User: How does this antibody Fv sit on its target, a head-to-tail stopper from an unclassified Caudoviricetes phage?

Target: MSAREELAGIIGGKLIMRSSMTETADAILAAGYRKPRTITTAKELDALPDGSIVAGDWATYQLVFGSWVTLGGPGTVQPTLPATVLHEPEKRA

Starting design: VH: QVQLVQSGAEVKKPGSSVKVSCKTSGGLFENNVMNWVRQAPGQGPEWMGRVYLEDDDTNYAQKFQGRITITADKSTSTAYMELSSLTSEDTAIYYCARRDLLTGSKTFDYWGQGTLVTVSS VL: QSVLTQPPSASGTPGQRVTISCSGSSSNIGSYGANWYQHLPGTAPKLLMSSNTIRASGVPARFSGSKSGTSASLAISGLRSEDEADYYCASRDSDTNEWVFGGGTKLTVL

Folding the sequences together gives this model.
């Protein structure tokens, strides 16, 4: 299922249920749709929750139990900056 | 080699304040987060709070909110922790512990030697 | 009372394998894993392990770590007299946004 199809389903479902605009936006965000953003500082990188994925100059990095890792290495690898946030997990309920 | 050197032991009366210093040598000071952790006799370590050394942004453990102040002086590469309204329950060894924002891991990779603070009437 | 639970002591003889446990919850070890610190009283604490399994620089391969659910474990193989120390686990906590520690385990090498 494409992102477009998924979004259309979320929006359509919320319209049928007569959900508010805010409830619809929350459902879109809960499904993981985010405005892409660029991180330029180490402090911004530090604020990302575990499970976040960023793209730097040379690689894609995931934060796993407090350590940034890449597919190719068993060790910790600091993301290069600037980095693009590809995925940012929701806070747990 | 990174080293954190803390100020010496202190004996304080109840109701007073203490300010412990932590000087960093080696490495870049500004790219760190300085944390403060204490350990009272017979107890496990207890995180007190932190300061981002680049912009002085702080967060404090809820237990100490209102009595703790963590600061830093970039010109001397020194962080400070001040704890006010001391009681005998504040008798502990106080540690600074750094986290380097430029590594890829959220750890306290270097610690100070500890500062014994004794609060007695 | 420490947020993370460790046995207060452990022991072994040279050459043996010893394991130190650290019991937490879904809000700490379950979500963020565990770090391990070694402390010789009178000296600065030393980082041993990060993110459950990653050894700090200079830490011998006979130290290893693992996580299962909400618990973490530190294993020391080929035990040596110099391993006699206090060992602390640590994690982050999603409910408080604070760092949390175990009460420590005093390892004695017999």
């Amino acid at each position: 299922m494409s992102a477009r199809e998924e979004l259309a389903g979320i929006i359509g479902g919320k319209l049928i249920m007569r959900s508010s605009m805010t409830e619809t936006a929350d459902a879109i965000l809960a499904a993981g749709y985010r405005k892409p953003r660029t991180i330029t500082t180490a402090k911004e990188l530090d604020a990302l929750p575990d499970g976040s994925i960023v793209a730097g100059d040379w690689a894609t990095y995931q934060l796993v139990f407090g350590s940034w890792v890449t597919l190719g290495g068993p060790g910790t690898v600091q993301p290069t900056l600037p980095a693009t946030v590809l995925h940012e997990p929701e806070k747990r309920a | 080699q990174v080293q954190l050197v803390q100020s010496g032991a202190e004996v304080k009366k109840p109701g007073s304040s203490v300010k412990v210093s932590c000087k960093t040598s080696g490495g870049l000071f500004e790219n760190n987060v300085m944390n403060w952790v204490r350990q009272a006799p017979g107890q496990g370590p207890e995180w007190m709070g932190r300061v981002y050394l680049e912009d002085d942004d702080t967060n404090y453990a809820q237990k100490f909110q209102g009595r703790i102040t963590i600061t830093a002086d970039k010109s001397t590469s020194t962080a400070y922790m001040e704890l006010s309204s001391l009681t005998s329950e504040d008798t502990a060894i106080y540690y600074c512990a750094r986290r380097d924002l430029l590594t890829g891991s959220k750890t306290f990779d270097y610690w100070g030697q500890g500062t014994l603070v004794t609060v007695s009437s | 009372q420490s947020v993370l639970t460790q046995p207060p002591s452990a022991s072994g003889t040279p050459g043996q394998r010893v394991t130190i446990s650290c019991s937490g919850s879904s809000s700490n070890i379950g979500s963020y894993g565990a770090n391990w610190y070694q402390h010789l009283p009178g000296t600065a604490p030393k980082l041993l392990m990060s993110s459950n399994t990653i050894r700090a620089s200079g830490v011998p391969a006979r130290f290893s770590g693992s996580k299962s659910g909400t618990s973490a474990s530190l294993a020391i193989s080929g035990l040596r007299s110099e391993d006699e120390a206090d060992y602390y686990c640590a994690s982050r906590d999603s409910d408080t946004n604070e760092w949390v520690f175990g009460g420590g385990t005093k390892l004695t090498v017999l």

Reply: Heavy-chain Y52, D55 and D57 surround target K43, R99 pairs with target D46, and G104 through K106 follow target G66 through W68. Light-chain Y32 and R92 meet target D50, while S51 meets target F65. All structures and outcomes here are computed, not measured. Numbering runs sequentially along each chain.

User: Heavy-chain S105 and light-chain S51 hydrogen-bond to target S67; light-chain S27 has no steady partner. Should I expect heavy-chain S105→W/light-chain S27→T/S51→T to boost binding?

Reply: No, expect a steep decline. The mutant cannot be placed reliably. Crowding near target S67 is plausible, but no replacement is isolated.

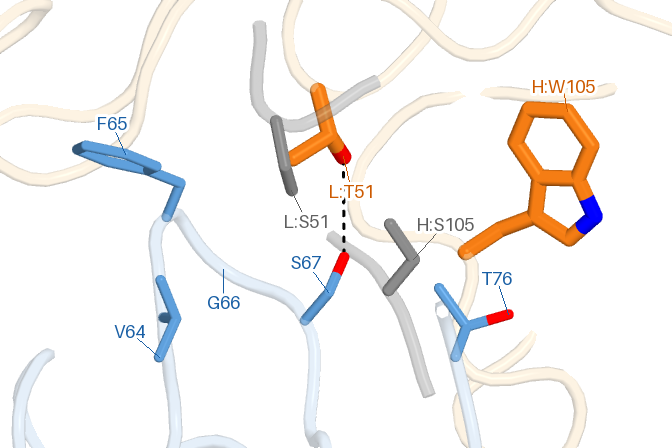
Light-chain S51→T and heavy-chain S105→W near target F65 and S67, with old side chains gray, new ones orange and target residues blue. In every panel, a dashed line is a polar contact in that particular model; the discussion ignores those that don't recur across predictions.

User: Heavy-chain G104 bonds to target W68's backbone, light-chain Y32 rests on target D50, and light-chain D95 is unengaged. Should I prioritize heavy-chain G104→N/light-chain Y32→L/D95→R?

Reply: No particular reason; predicted binding is about unchanged. The asparagine reaches target S67, W68, T76 and V77, and the arginine target R92 and A93. Lost hydrogen bonds elsewhere may offset that.

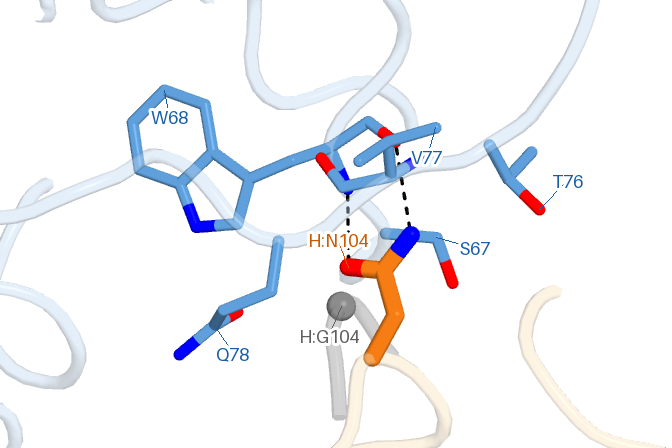
Heavy-chain G104→N beside target S67, W68 and V77.

User: Is heavy-chain G104→N/S105→P, at those contacts with target W68 and S67, an upgrade?

Reply: No, a large predicted downgrade, with no dependable pose. Proline removes a hydroxyl and restricts the backbone, which this version of the loop may not tolerate.

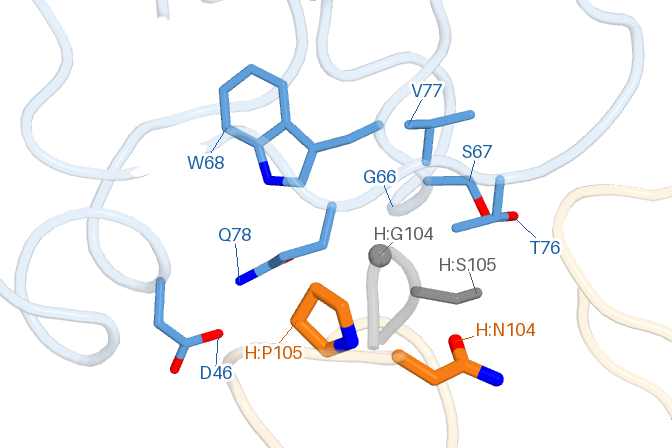
Heavy-chain G104→N/S105→P laid onto the earlier pose, near target S67 and W68.

User: Neither heavy-chain T107 nor light-chain D95 steadily touches the target. Is the effect of heavy-chain T107→P/light-chain D95→R on affinity positive, negative, or null?

Reply: Positive, as modelled; this becomes the working design. The arginine meets target A93, light-chain S26 bonds to that residue's backbone, and heavy-chain K106 switches to target Q78. Those contacts appeared earlier without benefit, so the proline, though it has no partner, may help by shaping its loop.

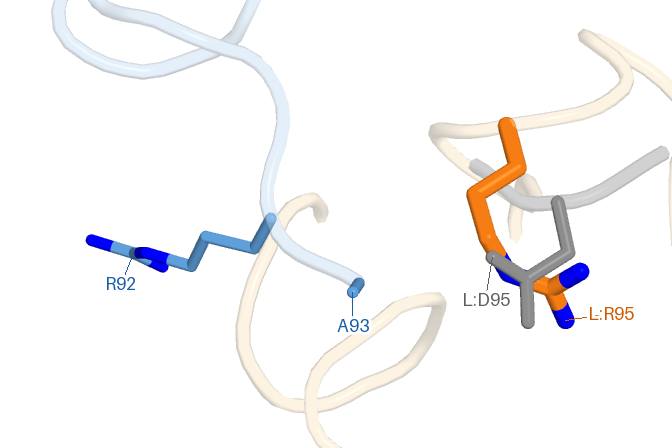
Light-chain D95→R near target R92 and A93, with the old binder laid onto the new pose.

User: Heavy-chain E54 touches target T41, R99 pairs with target D46, and L102 grazes target A42 and Q78. Should I expect E54→D/R99→E/L102→A to boost binding?

Reply: No, expect a sharp fall. No convincing pose emerges. A carboxylate facing target D46 should be repelled, although the other replacements could contribute.

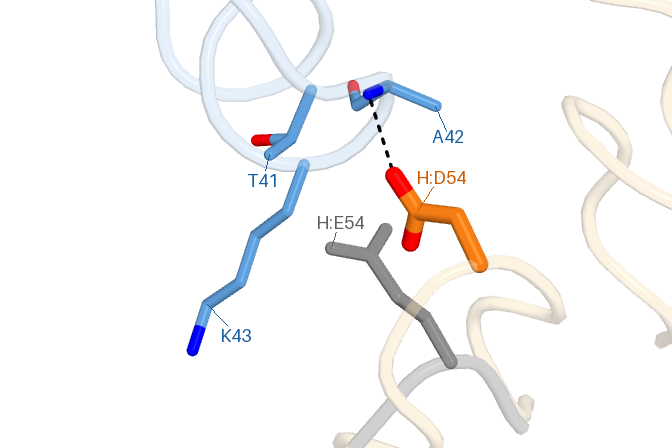
Heavy-chain E54→D near target T41, A42 and K43.

User: Light-chain Y32 now contacts target L48 and D50, and light-chain R92 salt-bridges target D46. Light-chain I29 brushes target F65. Should I prioritize I29→L/Y32→Q/R92→Y?

Reply: No, deprioritize it; predicted binding falls. The glutamine only skims target D50 and F65, and the other new residues hold nothing steadily. Losing positive charge beside an acidic patch probably hurts.

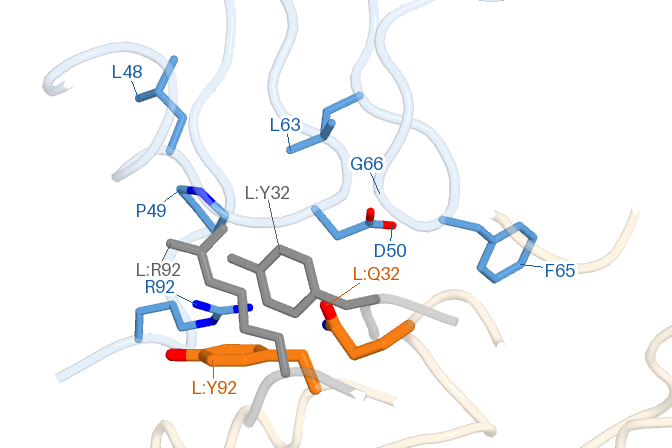
Light-chain Y32→Q/R92→Y near target L48, D50 and F65.

User: Heavy-chain G104 and K106 hydrogen-bond to target W68 and Q78, respectively. Is G104→W/K106→Q an upgrade?

Reply: No, a predicted downgrade. Tryptophan leans on target T76, but both bonds disappear, suggesting that added bulk cannot make up for them.

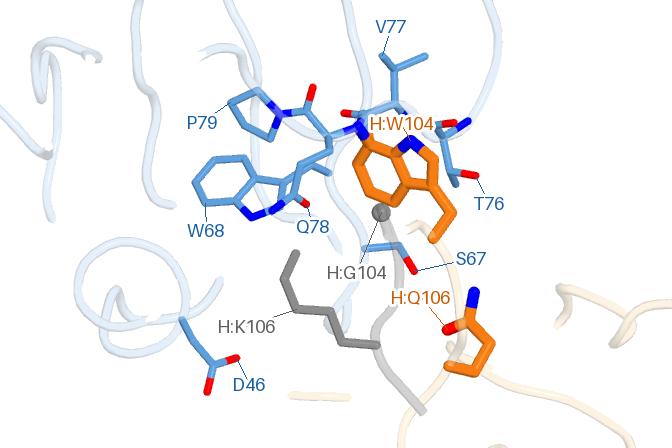
Heavy-chain G104→W/K106→Q near target W68, T76 and Q78.

User: Heavy-chain D57 pairs with target K43, heavy-chain G104 bonds to target W68, and light-chain Y32 contacts target L48 and D50. Is heavy-chain D57→E/G104→N/light-chain Y32→L positive, negative, or null for affinity?

Reply: Positive in the prediction, and all three carry forward. Glutamate keeps the salt bridge, and leucine still covers target D50. Asparagine hydrogen-bonds to target S67 and the backbones of W68 and T76. Its compact amide seems suited to these polar groups, though the credit cannot be separated.

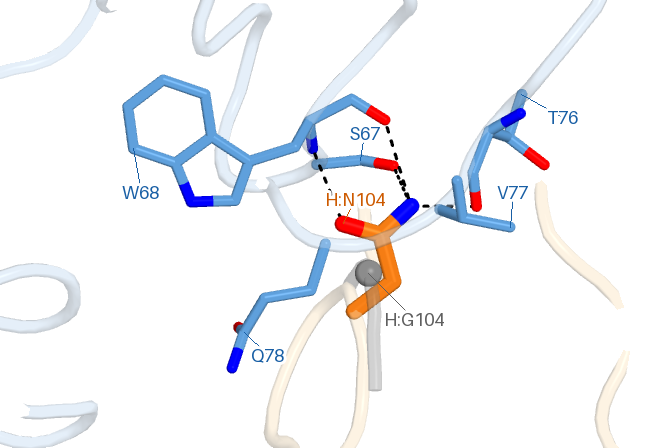
Heavy-chain G104→N among target S67, W68, T76 and V77.

User: Heavy-chain E30 and light-chain E98 lack steady target contacts. Should I expect heavy-chain E30→K/light-chain E98→A to boost binding?

Reply: No, expect essentially no change. Neither new residue engages the target, which probably explains it. The working design stays.

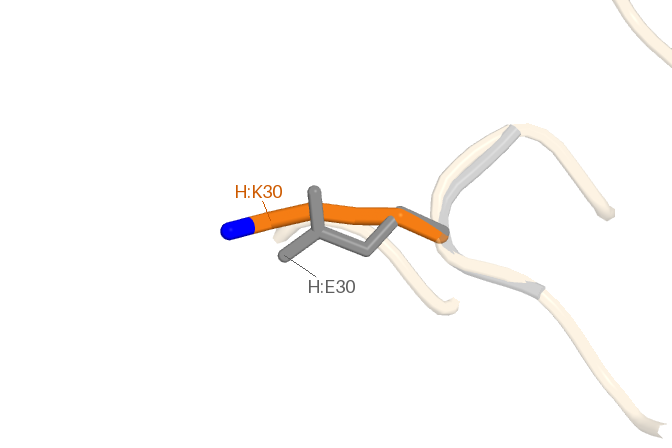
Heavy-chain E30→K, with no target residue close enough to draw.

User: Heavy-chain N104 nestles by target W68, light-chain L32 by target D50, and light-chain R95 by target R92 and A93. Should I prioritize the reversion heavy-chain N104→G/light-chain L32→Y/R95→D?

Reply: No, deprioritize it; modelled binding falls. Tyrosine regains its bond to target L48, but glycine keeps only a backbone bond and aspartate scarcely reaches target R92. This trio made no difference in the starting design, so its value apparently depends on heavy-chain P107, E57 or both.

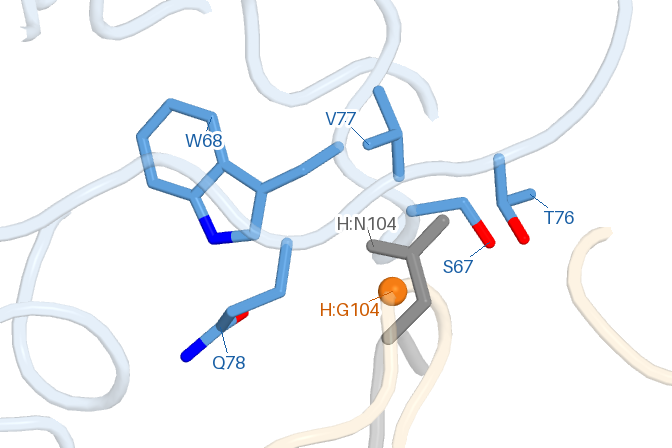
Heavy-chain N104→G beside target S67, W68 and T76.

User: Heavy-chain Y52 lies against target K43, heavy-chain S105 grazes target G66 and S67, and light-chain S27 touches target A93. Is heavy-chain Y52→F/S105→G/light-chain S27→I an upgrade?

Reply: No, a severe predicted downgrade. Lost hydroxyls or a looser loop might matter, but without a trustworthy pose the cause is unclear.

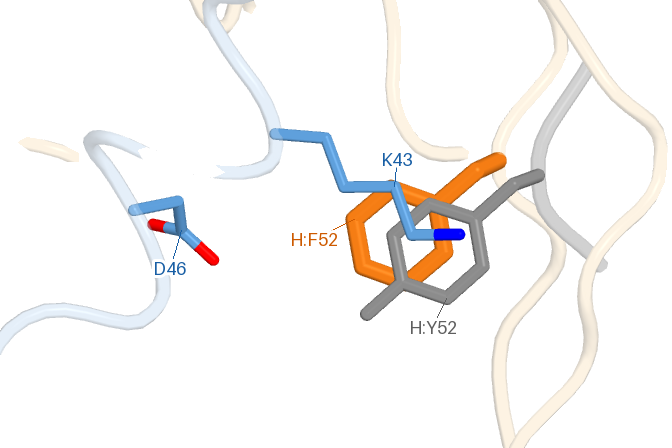
Heavy-chain Y52→F near target K43 and D46.

User: Heavy-chain E30 and D56 have no steady partners, and S105 still grazes target G66 and S67. Is E30→K/D56→G/S105→P positive, negative, or null for affinity?

Reply: Positive, by prediction; all three join the working design. Proline settles against target S67, and heavy-chain N104 adds contact with target Q78. Proline accompanied a steep loss earlier, so the altered loop may now accommodate it, though the glycine or lysine could also contribute.

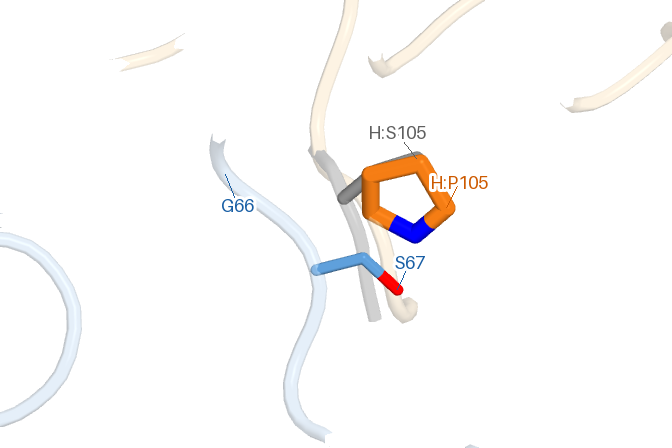
Heavy-chain S105→P beside target G66 and S67.

User: Heavy-chain L102 brushes target A42 and Q78, heavy-chain F108 is unengaged, and light-chain R95 touches target R92 and A93. Should I expect heavy-chain L102→A/F108→I/light-chain R95→S to boost binding?

Reply: No, expect about the same, so the working design stands. Alanine skims target Q78 and serine hardly meets target R92, suggesting that the arginine's packing is dispensable.

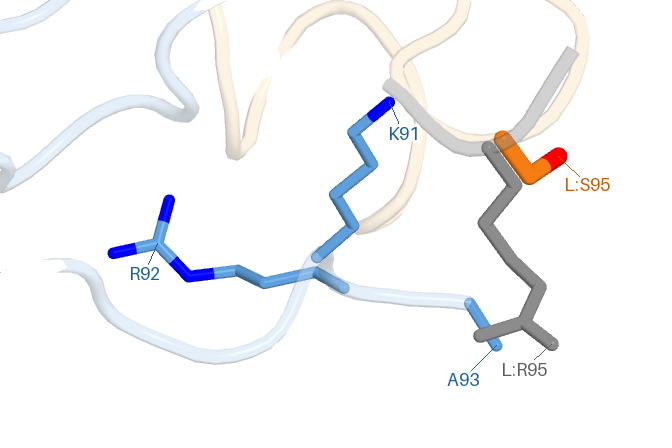
Light-chain R95→S near target K91, R92 and A93.

User: Heavy-chain T103 grazes target Q78, while light-chain S26 and S51 bond to the backbones of target A93 and F65. Should I prioritize heavy-chain T103→D/light-chain S26→D/S51→F?

Reply: No, predicted binding drops sharply. Phenylalanine contacts target V64, F65 and S67, but both serine bonds vanish and neighbouring contacts with the target's tail recede. Small hydrogen-bond donors probably fit these sites better.

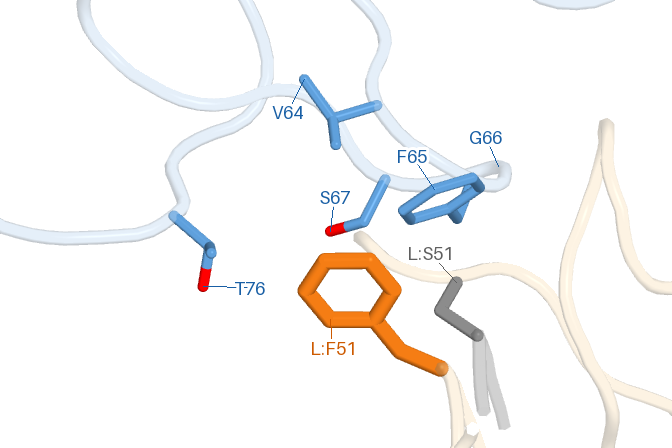
Light-chain S51→F near target V64, F65 and S67.

User: Heavy-chain R99 pairs with target D46, heavy-chain N104 bonds to target W68, and light-chain S31 skims target D50, F65 and R92. Is heavy-chain R99→K/N104→D/light-chain S31→G an upgrade?

Reply: No, a major predicted downgrade, leaving the pose uncertain. Lysine lacks arginine's forked head and aspartate lacks asparagine's donor group; either could matter.

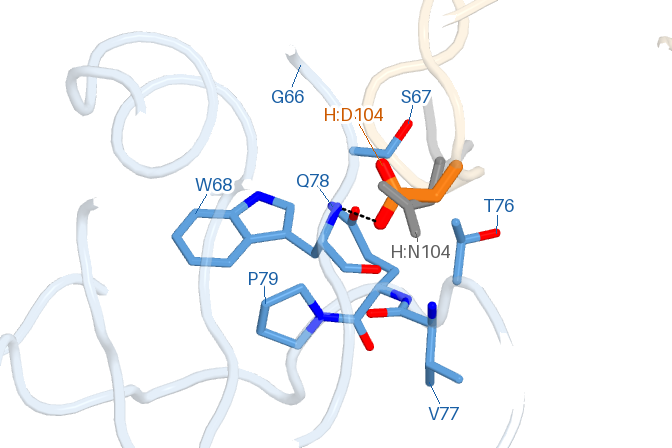
Heavy-chain N104→D near target S67, W68 and Q78.

User: Which design comes out best?

Reply: The one carrying heavy-chain E30→K/D56→G/D57→E/G104→N/S105→P/T107→P and light-chain Y32→L/D95→R. It is predicted to bind far better than the start, with a confidently modelled interface.

Final design: VH: QVQLVQSGAEVKKPGSSVKVSCKTSGGLFKNNVMNWVRQAPGQGPEWMGRVYLEDGETNYAQKFQGRITITADKSTSTAYMELSSLTSEDTAIYYCARRDLLTNPKPFDYWGQGTLVTVSS VL: QSVLTQPPSASGTPGQRVTISCSGSSSNIGSLGANWYQHLPGTAPKLLMSSNTIRASGVPARFSGSKSGTSASLAISGLRSEDEADYYCASRDSRTNEWVFGGGTKLTVL

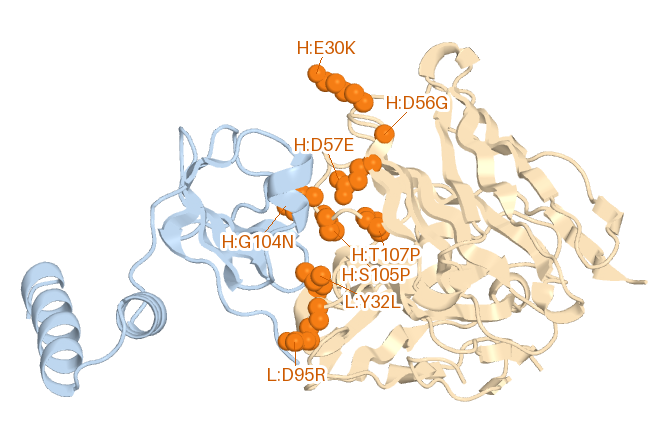
The final complex, with the target pale blue, the binder pale orange and side chains that differ from the start as orange spheres.

User: What does this target want from a binder?

Reply: The predictions favor matched charges around its helix: acids at heavy-chain 55 and 57 for target K43, and arginines at heavy-chain 99 and light-chain 92 for target D46, with heavy-chain Y52 and L101 packing alongside.

They also favor heavy-chain N104's amide by target W68 and heavy-chain K106 by target Q78, in a loop with prolines at 105 and 107. Light-chain L32 covers target D50, and small serines at light-chain 26 and 51 bond to the target's backbone. The gains appear in combinations and may not transfer singly.

The losing combinations argue against acids at heavy-chain 99 or 104, bulky aromatics at heavy-chain 104 or 105 or light-chain 51, and removing the charge at light-chain 92.